The starting design is an antibody Fv that sits mainly against a helical stretch of an archaeal protein adenylyltransferase.

Target: MNKRKIAEKFSKSLDYPGIERVILFGSVARREDKEDSDIDLLIISANKIEAKNEVMRKVTDVLLETGIYVSAKVISPDEFERLQNTHFISQVKKEGVPIG

Starting design: VH: EVKLDETGGGLVQPGRPMKLSCVASGFTGEVKVYNWVRQSPEKGLEWVAQIVKNSNSVETYYSDSVKGRFTISRDDSKSSVYLQMNNLRAEDMGIYYCTSYTTSNVYWGQGTLVTVSA VL: DVVMTQTPLSLPVSLGDQASISCRSSQSPLDSDEFFVVHWYLQKPGQSPKLLIYKNSDRASGVPDRFSGSGSGTDFTLKISRVEAEDLGVYFCSQFSRYTTTFGGGTKLEIK

A model of the two together, with the target as the first chain:
């Protein structure tokens, strides 16, 4: 099972239009993932509660269909900019692959 | 026609072991996630353990109240899920359900009663 | 640890009434890596729980459209638009995630 394709399908399945960006990072983005690796996503939306609700519903679907966990963090555009010098966001900017 | 059938409950003394079994039938595909859930008058519904199949690996998770004493396992060739319960305590008493999570439903068995009594 | 607080504990109704049951999580999803997808169950006397609503708002197969679920964040609601005799029993909410599942304490829907 190709985790990059699962991540792309997950991103396309998100119905909430307030989700502005979906960024794949971590071992899947680096092509270093193992069978037990999570799919790591950063999701950017100004409406974090609504975005998290849609994300939670779709993460559940992927888990129940595949047994693979999507580790998704939802942040606002303001948080993305404010935190850009942190190790976490720097890593996302360095290795991240836009998928939505 | 989807069915989960628990067996193995009964009377057990504190400190002794017991093994529960659950046979799944009628599913159209492989079930990735099973749980054991128990129900007692004092605590209501209480999650016990989860087993998740992830490609060729299996991950297990336990509530704090049973961690180190209980082991969940699966044998997909027999469509079966097991709960090995060691060092049983009075607070473990209740009806134990096997549950199966899918994208469209959560199926429950009929339950098997575990009574812990000296 | 996440606690699911369900209210009311007992809900007396007349047949045909609207009923509303609330489930609240003690933990904000914005402050946690845990996911809050809520399922609702009905347990009739002598039976195991049966799924009514999964993933906050989706009706399980065969569940009448008088049942609806809504909510997000920490607050979730089950509504029954017109209570029928077959709807009586104990309703449970539950949070599902990969790492943990928590159940509400139950709401007994009963005749006045």
């Amino acid at each position: 099972m190709n985790k990059r394709k699962i991540a792309e399908k997950f991103s396309k399945s998100l119905d909430y239009p307030g989700i502005e960006r979906v960024i794949l990072f971590g071992s899947v983005a680096r092509r270093e993932d193992k069978e037990d690796s999570d799919i790591d996503l950063l999701i950017i939306s100004a409406n974090k509660i609504e975005a998290k609700n849609e994300v939670m519903r779709k993460v559940t679907d992927v888990l129940l269909e595949t047994g693979i966990y999507v580790s998704a963090k939802v942040i606002s555009p303001d948080e993305f900019e404010r935190l850009q010098n942190t190790h976490f966001i720097s890593q996302v900017k360095k290795e991240g692959v836009p998928i939505g | 026609e989807v069915k989960l059938d628990e067996t193995g409950g009964g009377l057990v003394q504190p400190g002794r072991p017991m093994k529960l079994s659950c046979v799944a039938s009628g599913f159209t595909g492989e079930v990735k996630v099973y749980n054991w859930v128990r129900q007692s008058p004092e605590k209501g519904l209480e999650w016990v353990a989860q087993i998740v199949k992830n490609s060729n690996s299996v991950e297990t998770y336990y509530s704090d109240s049973v961690k180190g004493r209980f082991t969940i396992s699966r044998d997909d060739s027999k469509s079966s899920v097991y709960l090995q319960m060691n060092n049983l305590r009075a607070e473990d008493m209740g009806i134990y359900y096997c549950t199966s999570y899918t994208t469209s439903n959560v199926y429950w068995g009929q339950g098997t009663l575990v009574t812990v009594s000296a | 640890d996440v606690v699911m607080t369900q209210t009311p504990l007992s809900l007396p109704v007349s047949l045909g009434d609207q009923a509303s049951i609330s489930c609240r999580s003690s933990q904000s999803p914005l402050d946690s890596d845990e996911f809050f997808v809520v399922h609702w169950y009905l347990q009739k006397p002598g039976q195991s729980p049966k799924l009514l609503i999964y993933k906050n708002s989706d009706r399980a197969s065969g569940v009448p459209d008088r049942f609806s679920g809504s909510g997000s964040g920490t607050d979730f609601t089950l509504k029954i638009s017109r209570v029928e005799a077959e709807d009586l029993g104990v309703y449970f909410c539950s949070q599902f995630s990969r790492y943990t599942t928590t159940f509400g304490g139950g709401t007994k829907l009963e005749i006045k």

All structures and binding outcomes here are predictions, with no measured affinities behind them. Numbering is sequential along each chain. Antibody residues are marked heavy-chain or light-chain, and all others are the target's.

Light-chain F35, V37 and F96 cover a largely nonpolar strip including M56, V59, T60, L63 and L64, while heavy-chain V33 and Y101 also meet L64. Around this strip, the light chain forms salt bridges to D38, R57, D61 and K73. Each mutant is made from and compared with the incumbent, the best design so far.

Q: Light-chain K55 lies against R57 and T60, with a backbone hydrogen bond to R57 and a salt bridge to D61. What does K55->P do?

A: The predicted effect is negative, and the incumbent stays. Proline keeps only the packing against R57. It has neither a charge nor a backbone NH, which may explain the loss of both polar links.

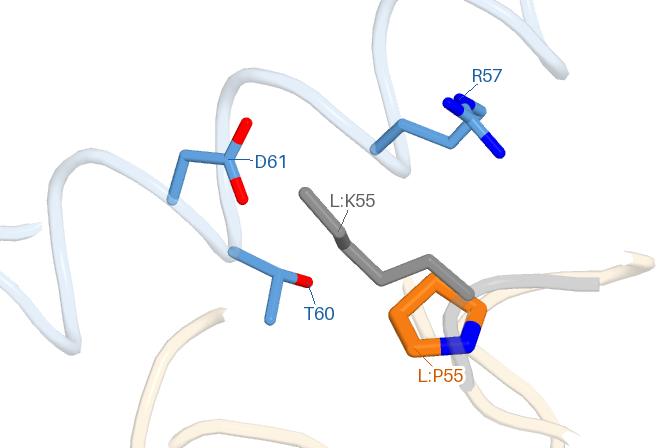
Light-chain K55->P beside R57, T60 and D61, with the old side chain gray, the new one orange and target residues blue. Each close-up shows one of several predicted models, with close polar atoms joined by dashes; the text follows the consensus of the predictions, so the two can differ.

Q: Heavy-chain N54, in CDR-H2, rests against G67 and I68. How does N54->D fare?

A: It is dropped, with a strongly negative predicted effect. The mutant cannot be reliably placed on the target. Aspartate keeps roughly the same shape, so its charge, near acidic E35 and D36, is a plausible cause.

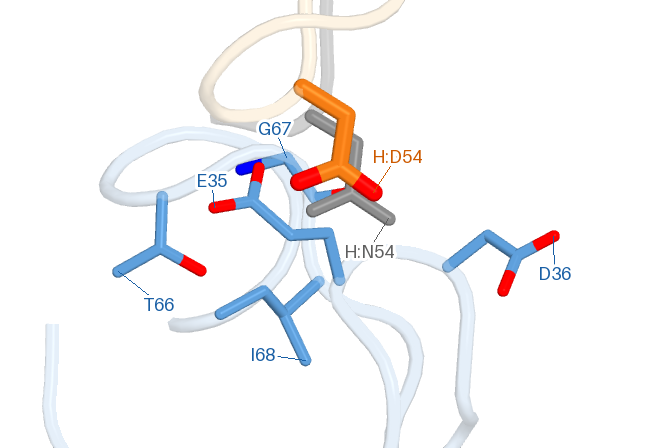
Heavy-chain N54->D laid onto the earlier pose, near E35, D36, G67 and I68.

Q: Heavy-chain T102, in CDR-H3, only grazes L64. What follows from T102->I?

A: The predicted effect is strongly negative, so threonine remains. No dependable binding arrangement emerges, and the faint original contact does not explain why.

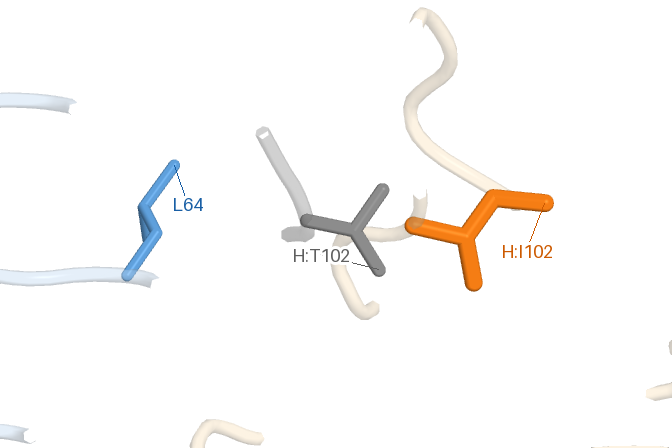
Heavy-chain T102->I overlaid on the earlier pose, beside L64.

Q: Heavy-chain S55 brushes E35 and T66, and light-chain D33 forms a salt bridge with K73. What about heavy-chain S55->F with light-chain D33->T?

A: Together they have a strongly negative predicted effect, and neither is kept. The antibody's placement becomes uncertain. Added bulk at the rim or the missing charge partner for K73 could be responsible.

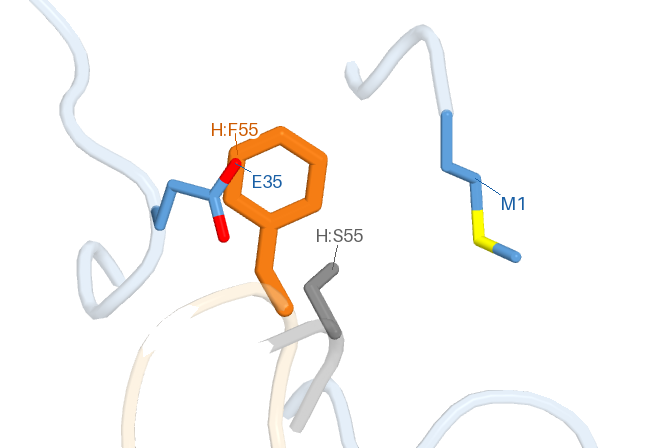
Heavy-chain S55->F laid onto the earlier pose, with M1 and E35.

Q: Light-chain V37 contacts M56, R57 and T60, while light-chain S57 just reaches R57. How do V37->P and S57->D perform together?

A: The incumbent holds, as the predicted effect is negative. Aspartate gains a salt bridge to R57, but proline keeps only M56 and R57. Other light-chain contacts shift: F35 trades M56 for I49, L30 leaves I49, and K55 leaves T60. The disturbed packing may outweigh the new charge pair.

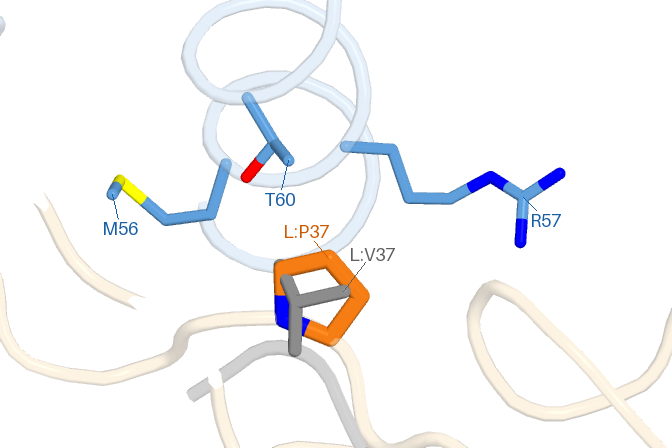
Light-chain V37->P with M56, R57 and T60.

Q: Light-chain P29 has a backbone hydrogen bond to K52, and light-chain N56 hydrogen-bonds to N53. What comes of P29->Q with N56->E?

A: The predicted effect is positive, and this mutant becomes the incumbent. In place of the old bonds, glutamine lies against M56 and glutamate forms a salt bridge with R57. Light-chain E34 gains a hydrogen bond to Y69, although light-chain K55 loses touch with T60. Covering methionine and pairing with arginine could both help, but their contributions cannot be separated.

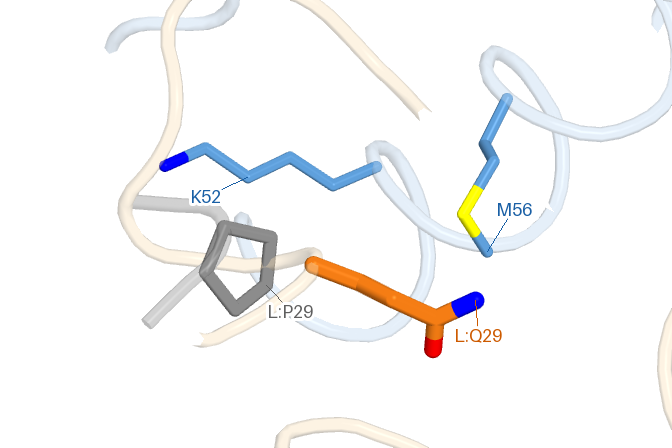
Light-chain P29->Q with K52 and M56.

Q: Heavy-chain E59 skims D36, while light-chain R98 pairs with D38 and leans on Y69. What happens with heavy-chain E59->S and light-chain R98->F?

A: A strongly negative predicted effect rules the pair out. The antibody sits differently, with serine hydrogen-bonding to D78 and phenylalanine faintly contacting E79 and L83. Removing the charge that meets D38 may release an anchor of the original arrangement.

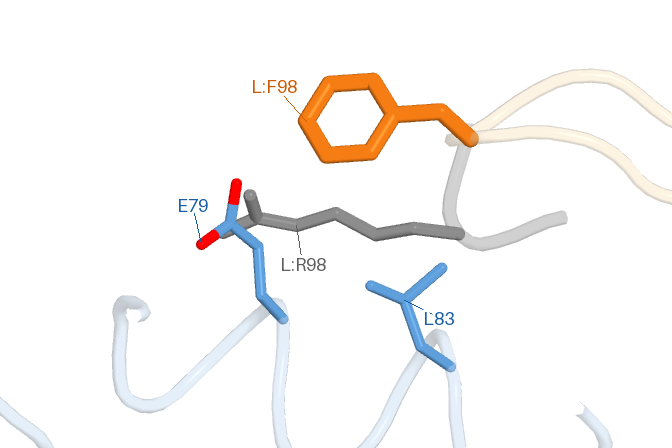
Light-chain R98->F near E79 and L83, with the old binder laid onto the new pose.

Q: Light-chain L30 now contacts I49 and K52, with a backbone hydrogen bond to the latter, and light-chain D33 only brushes Y69 and K73. What do L30->K and D33->L do?

A: Their predicted effect is strongly negative, leaving the incumbent in place. Lysine retains I49 and the hydrogen bond but stops packing against K52. Leucine finds no lasting partner, while light-chain F35 picks up V59. Making CDR-L1 more positive near K52 and K73 is possibly unfavorable.

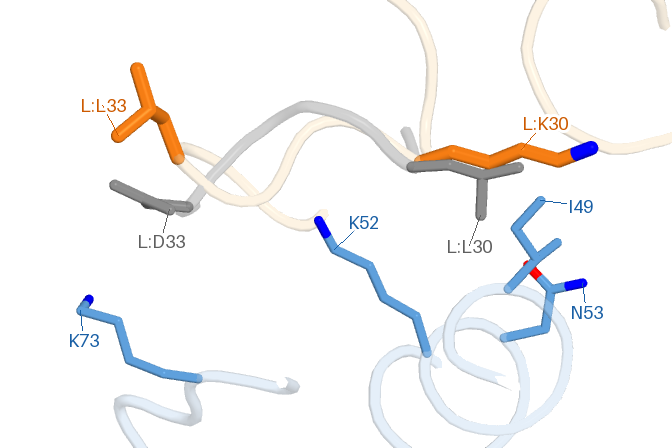
Light-chain L30->K and D33->L with I49, K52, N53 and K73.

Q: Light-chain F96, in CDR-L3, nestles against T60, L63 and L64. How does F96->V compare?

A: Phenylalanine stays, because the predicted effect is strongly negative. The mutant has no trustworthy position on the target. Valine is also hydrophobic, but probably too short to span this patch.

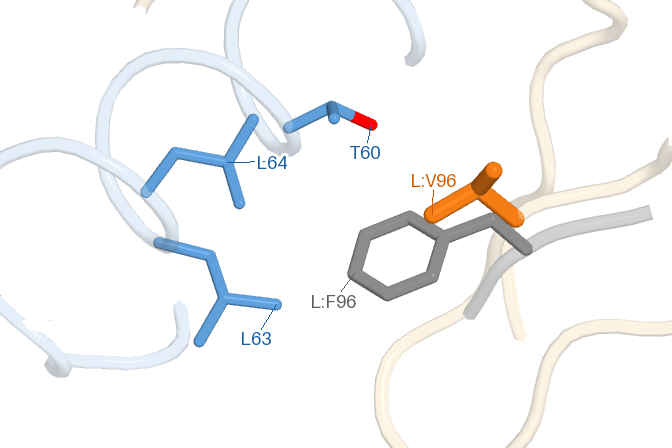
Light-chain F96->V with T60, L63 and L64.

Q: Heavy-chain T102 lightly touches L64, and light-chain D58 forms a salt bridge with R57. What results from heavy-chain T102->N plus light-chain D58->L?

A: The predicted effect is strongly negative, and both are discarded. Asparagine still grazes L64, but leucine makes no stable contact. Light-chain K55 no longer holds its like charge near R57. The lost salt bridge is a likely cost, though the earlier isoleucine result suggests that replacing the threonine may also matter.

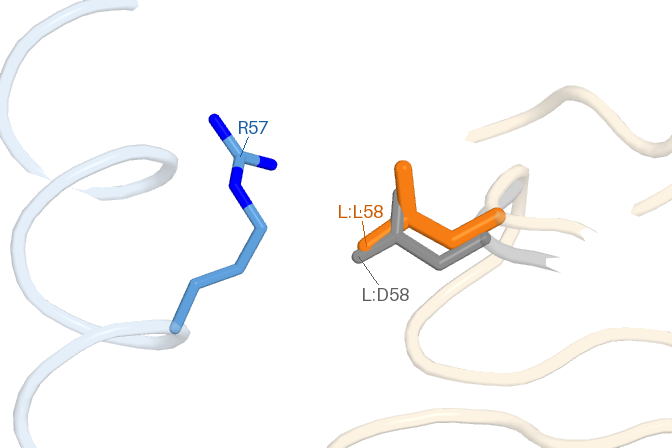
Light-chain D58->L beside R57.

Q: Heavy-chain Y34, in CDR-H1, has no consistent contact with the target. What does Y34->Q bring?

A: It brings a positive predicted effect and joins the incumbent. Glutamine has no consistent contact either, but light-chain K55 regains its packing against T60. An indirect adjustment of the binding loops is possible, although the contacts do not establish a cause.

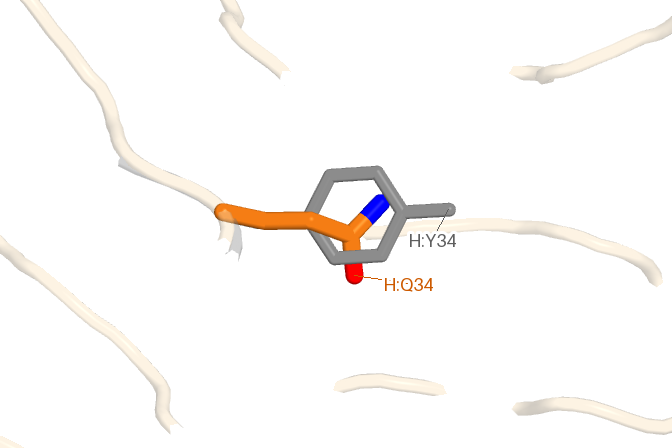
Heavy-chain Y34->Q, with no target residue close enough to draw.

Q: Heavy-chain S57 sits at the fringe of E35 and D36, and light-chain D58 still pairs with R57. How does heavy-chain S57->G with light-chain D58->N turn out?

A: The predicted effect is negative, so neither carries forward. Neither new residue holds a contact. Heavy-chain N54 loses a hydrogen bond to the backbone of E35, and light-chain K55 loses both its backbone hydrogen bond and its like-charge proximity to R57. Since asparagine resembles aspartate in size, the missing charge may matter, but glycine could also loosen CDR-H2.

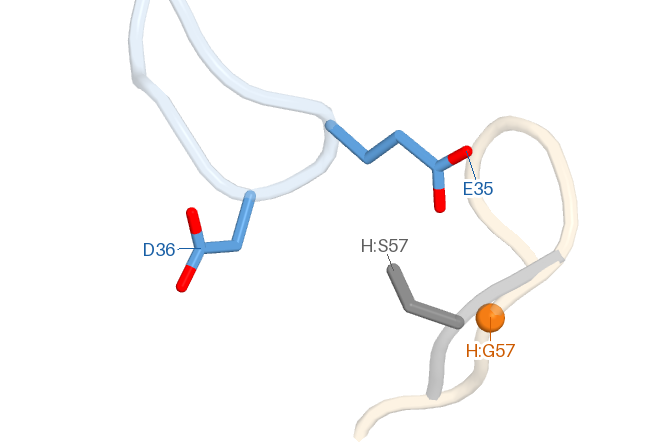
Heavy-chain S57->G with E35 and D36.

Q: Heavy-chain E59 lies close to the similarly charged D36. What is the effect of E59->D?

A: The predicted effect is about neutral, and the incumbent is unchanged. The shorter side chain has no regular contact with the target, suggesting that any repulsion it relieves is minor.

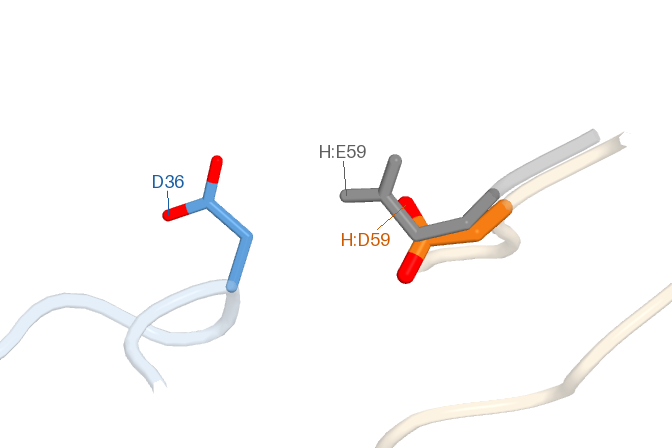
Heavy-chain E59->D beside D36.

Q: Heavy-chain T103 rests on E65, while light-chain R98 pairs with D38 and contacts Y69. What about heavy-chain T103->V with light-chain R98->K?

A: With an essentially neutral predicted effect, the pair is not adopted. Valine touches D61 as well as E65. Lysine preserves the D38 salt bridge and Y69 contact and adds L63. Either basic residue seems able to serve here, and the extra contacts yield no evident gain.

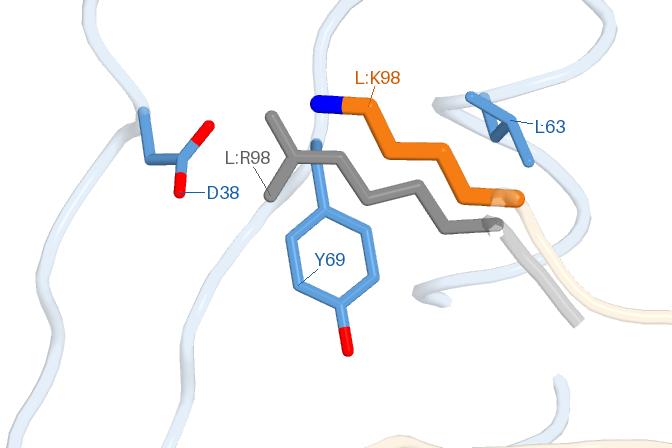
Light-chain R98->K with D38, L63 and Y69.

Q: Heavy-chain V33 meets L64, and light-chain F96 covers T60, L63 and L64. How do heavy-chain V33->I and light-chain F96->M fare?

A: The predicted effect is negative, and the incumbent stands. Isoleucine reaches both L63 and L64, but methionine retains only L64. As with valine at this light-chain position, the broad aromatic surface appears hard to replace.

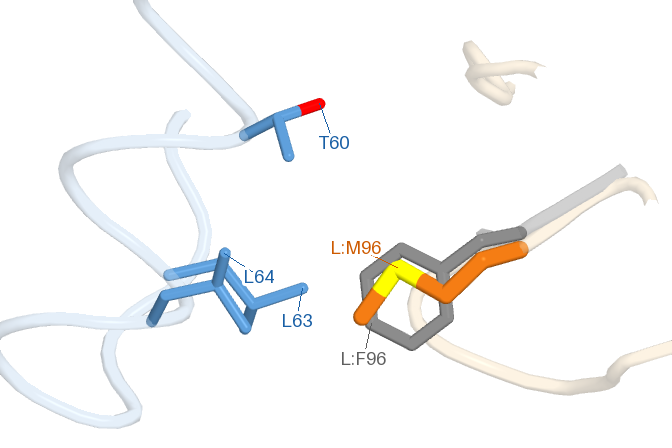
Light-chain F96->M with T60, L63 and L64.

The best design overall carries light-chain P29->Q and N56->E with heavy-chain Y34->Q. Relative to the start, the predicted effect is strongly positive, and the interface is modelled with confidence.

Final design: VH: EVKLDETGGGLVQPGRPMKLSCVASGFTGEVKVQNWVRQSPEKGLEWVAQIVKNSNSVETYYSDSVKGRFTISRDDSKSSVYLQMNNLRAEDMGIYYCTSYTTSNVYWGQGTLVTVSA VL: DVVMTQTPLSLPVSLGDQASISCRSSQSQLDSDEFFVVHWYLQKPGQSPKLLIYKESDRASGVPDRFSGSGSGTDFTLKISRVEAEDLGVYFCSQFSRYTTTFGGGTKLEIK

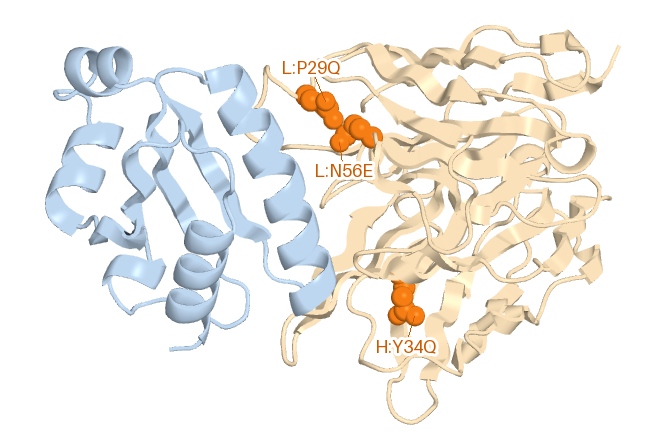
The final complex, with the target pale blue, the antibody pale orange and side chains that differ from the start as orange spheres.

For this target, the predictions favor broad coverage of the helical face from M56 to L64. The clearest case is a large aromatic side chain at light-chain 96, accompanied by nonpolar light-chain F35 and V37 and heavy-chain V33 and Y101. Around that core they favor complementary light-chain charges: lysine at 55 for D61, acids at 56 and 58 for R57, arginine or lysine at 98 for D38, and probably aspartate at 33 for K73. Except at 55, these charge preferences rest on paired substitutions, as does the case for light-chain Q29 against M56.

The predictions also favor glutamine at heavy-chain 34 and threonine at heavy-chain 102, despite little or no target contact. They argue against an acid at heavy-chain 54, proline at light-chain 55 and a small residue at light-chain 96. More tentatively, they discourage proline at light-chain 37, bulk at heavy-chain 55 and extra positive charge in CDR-L1.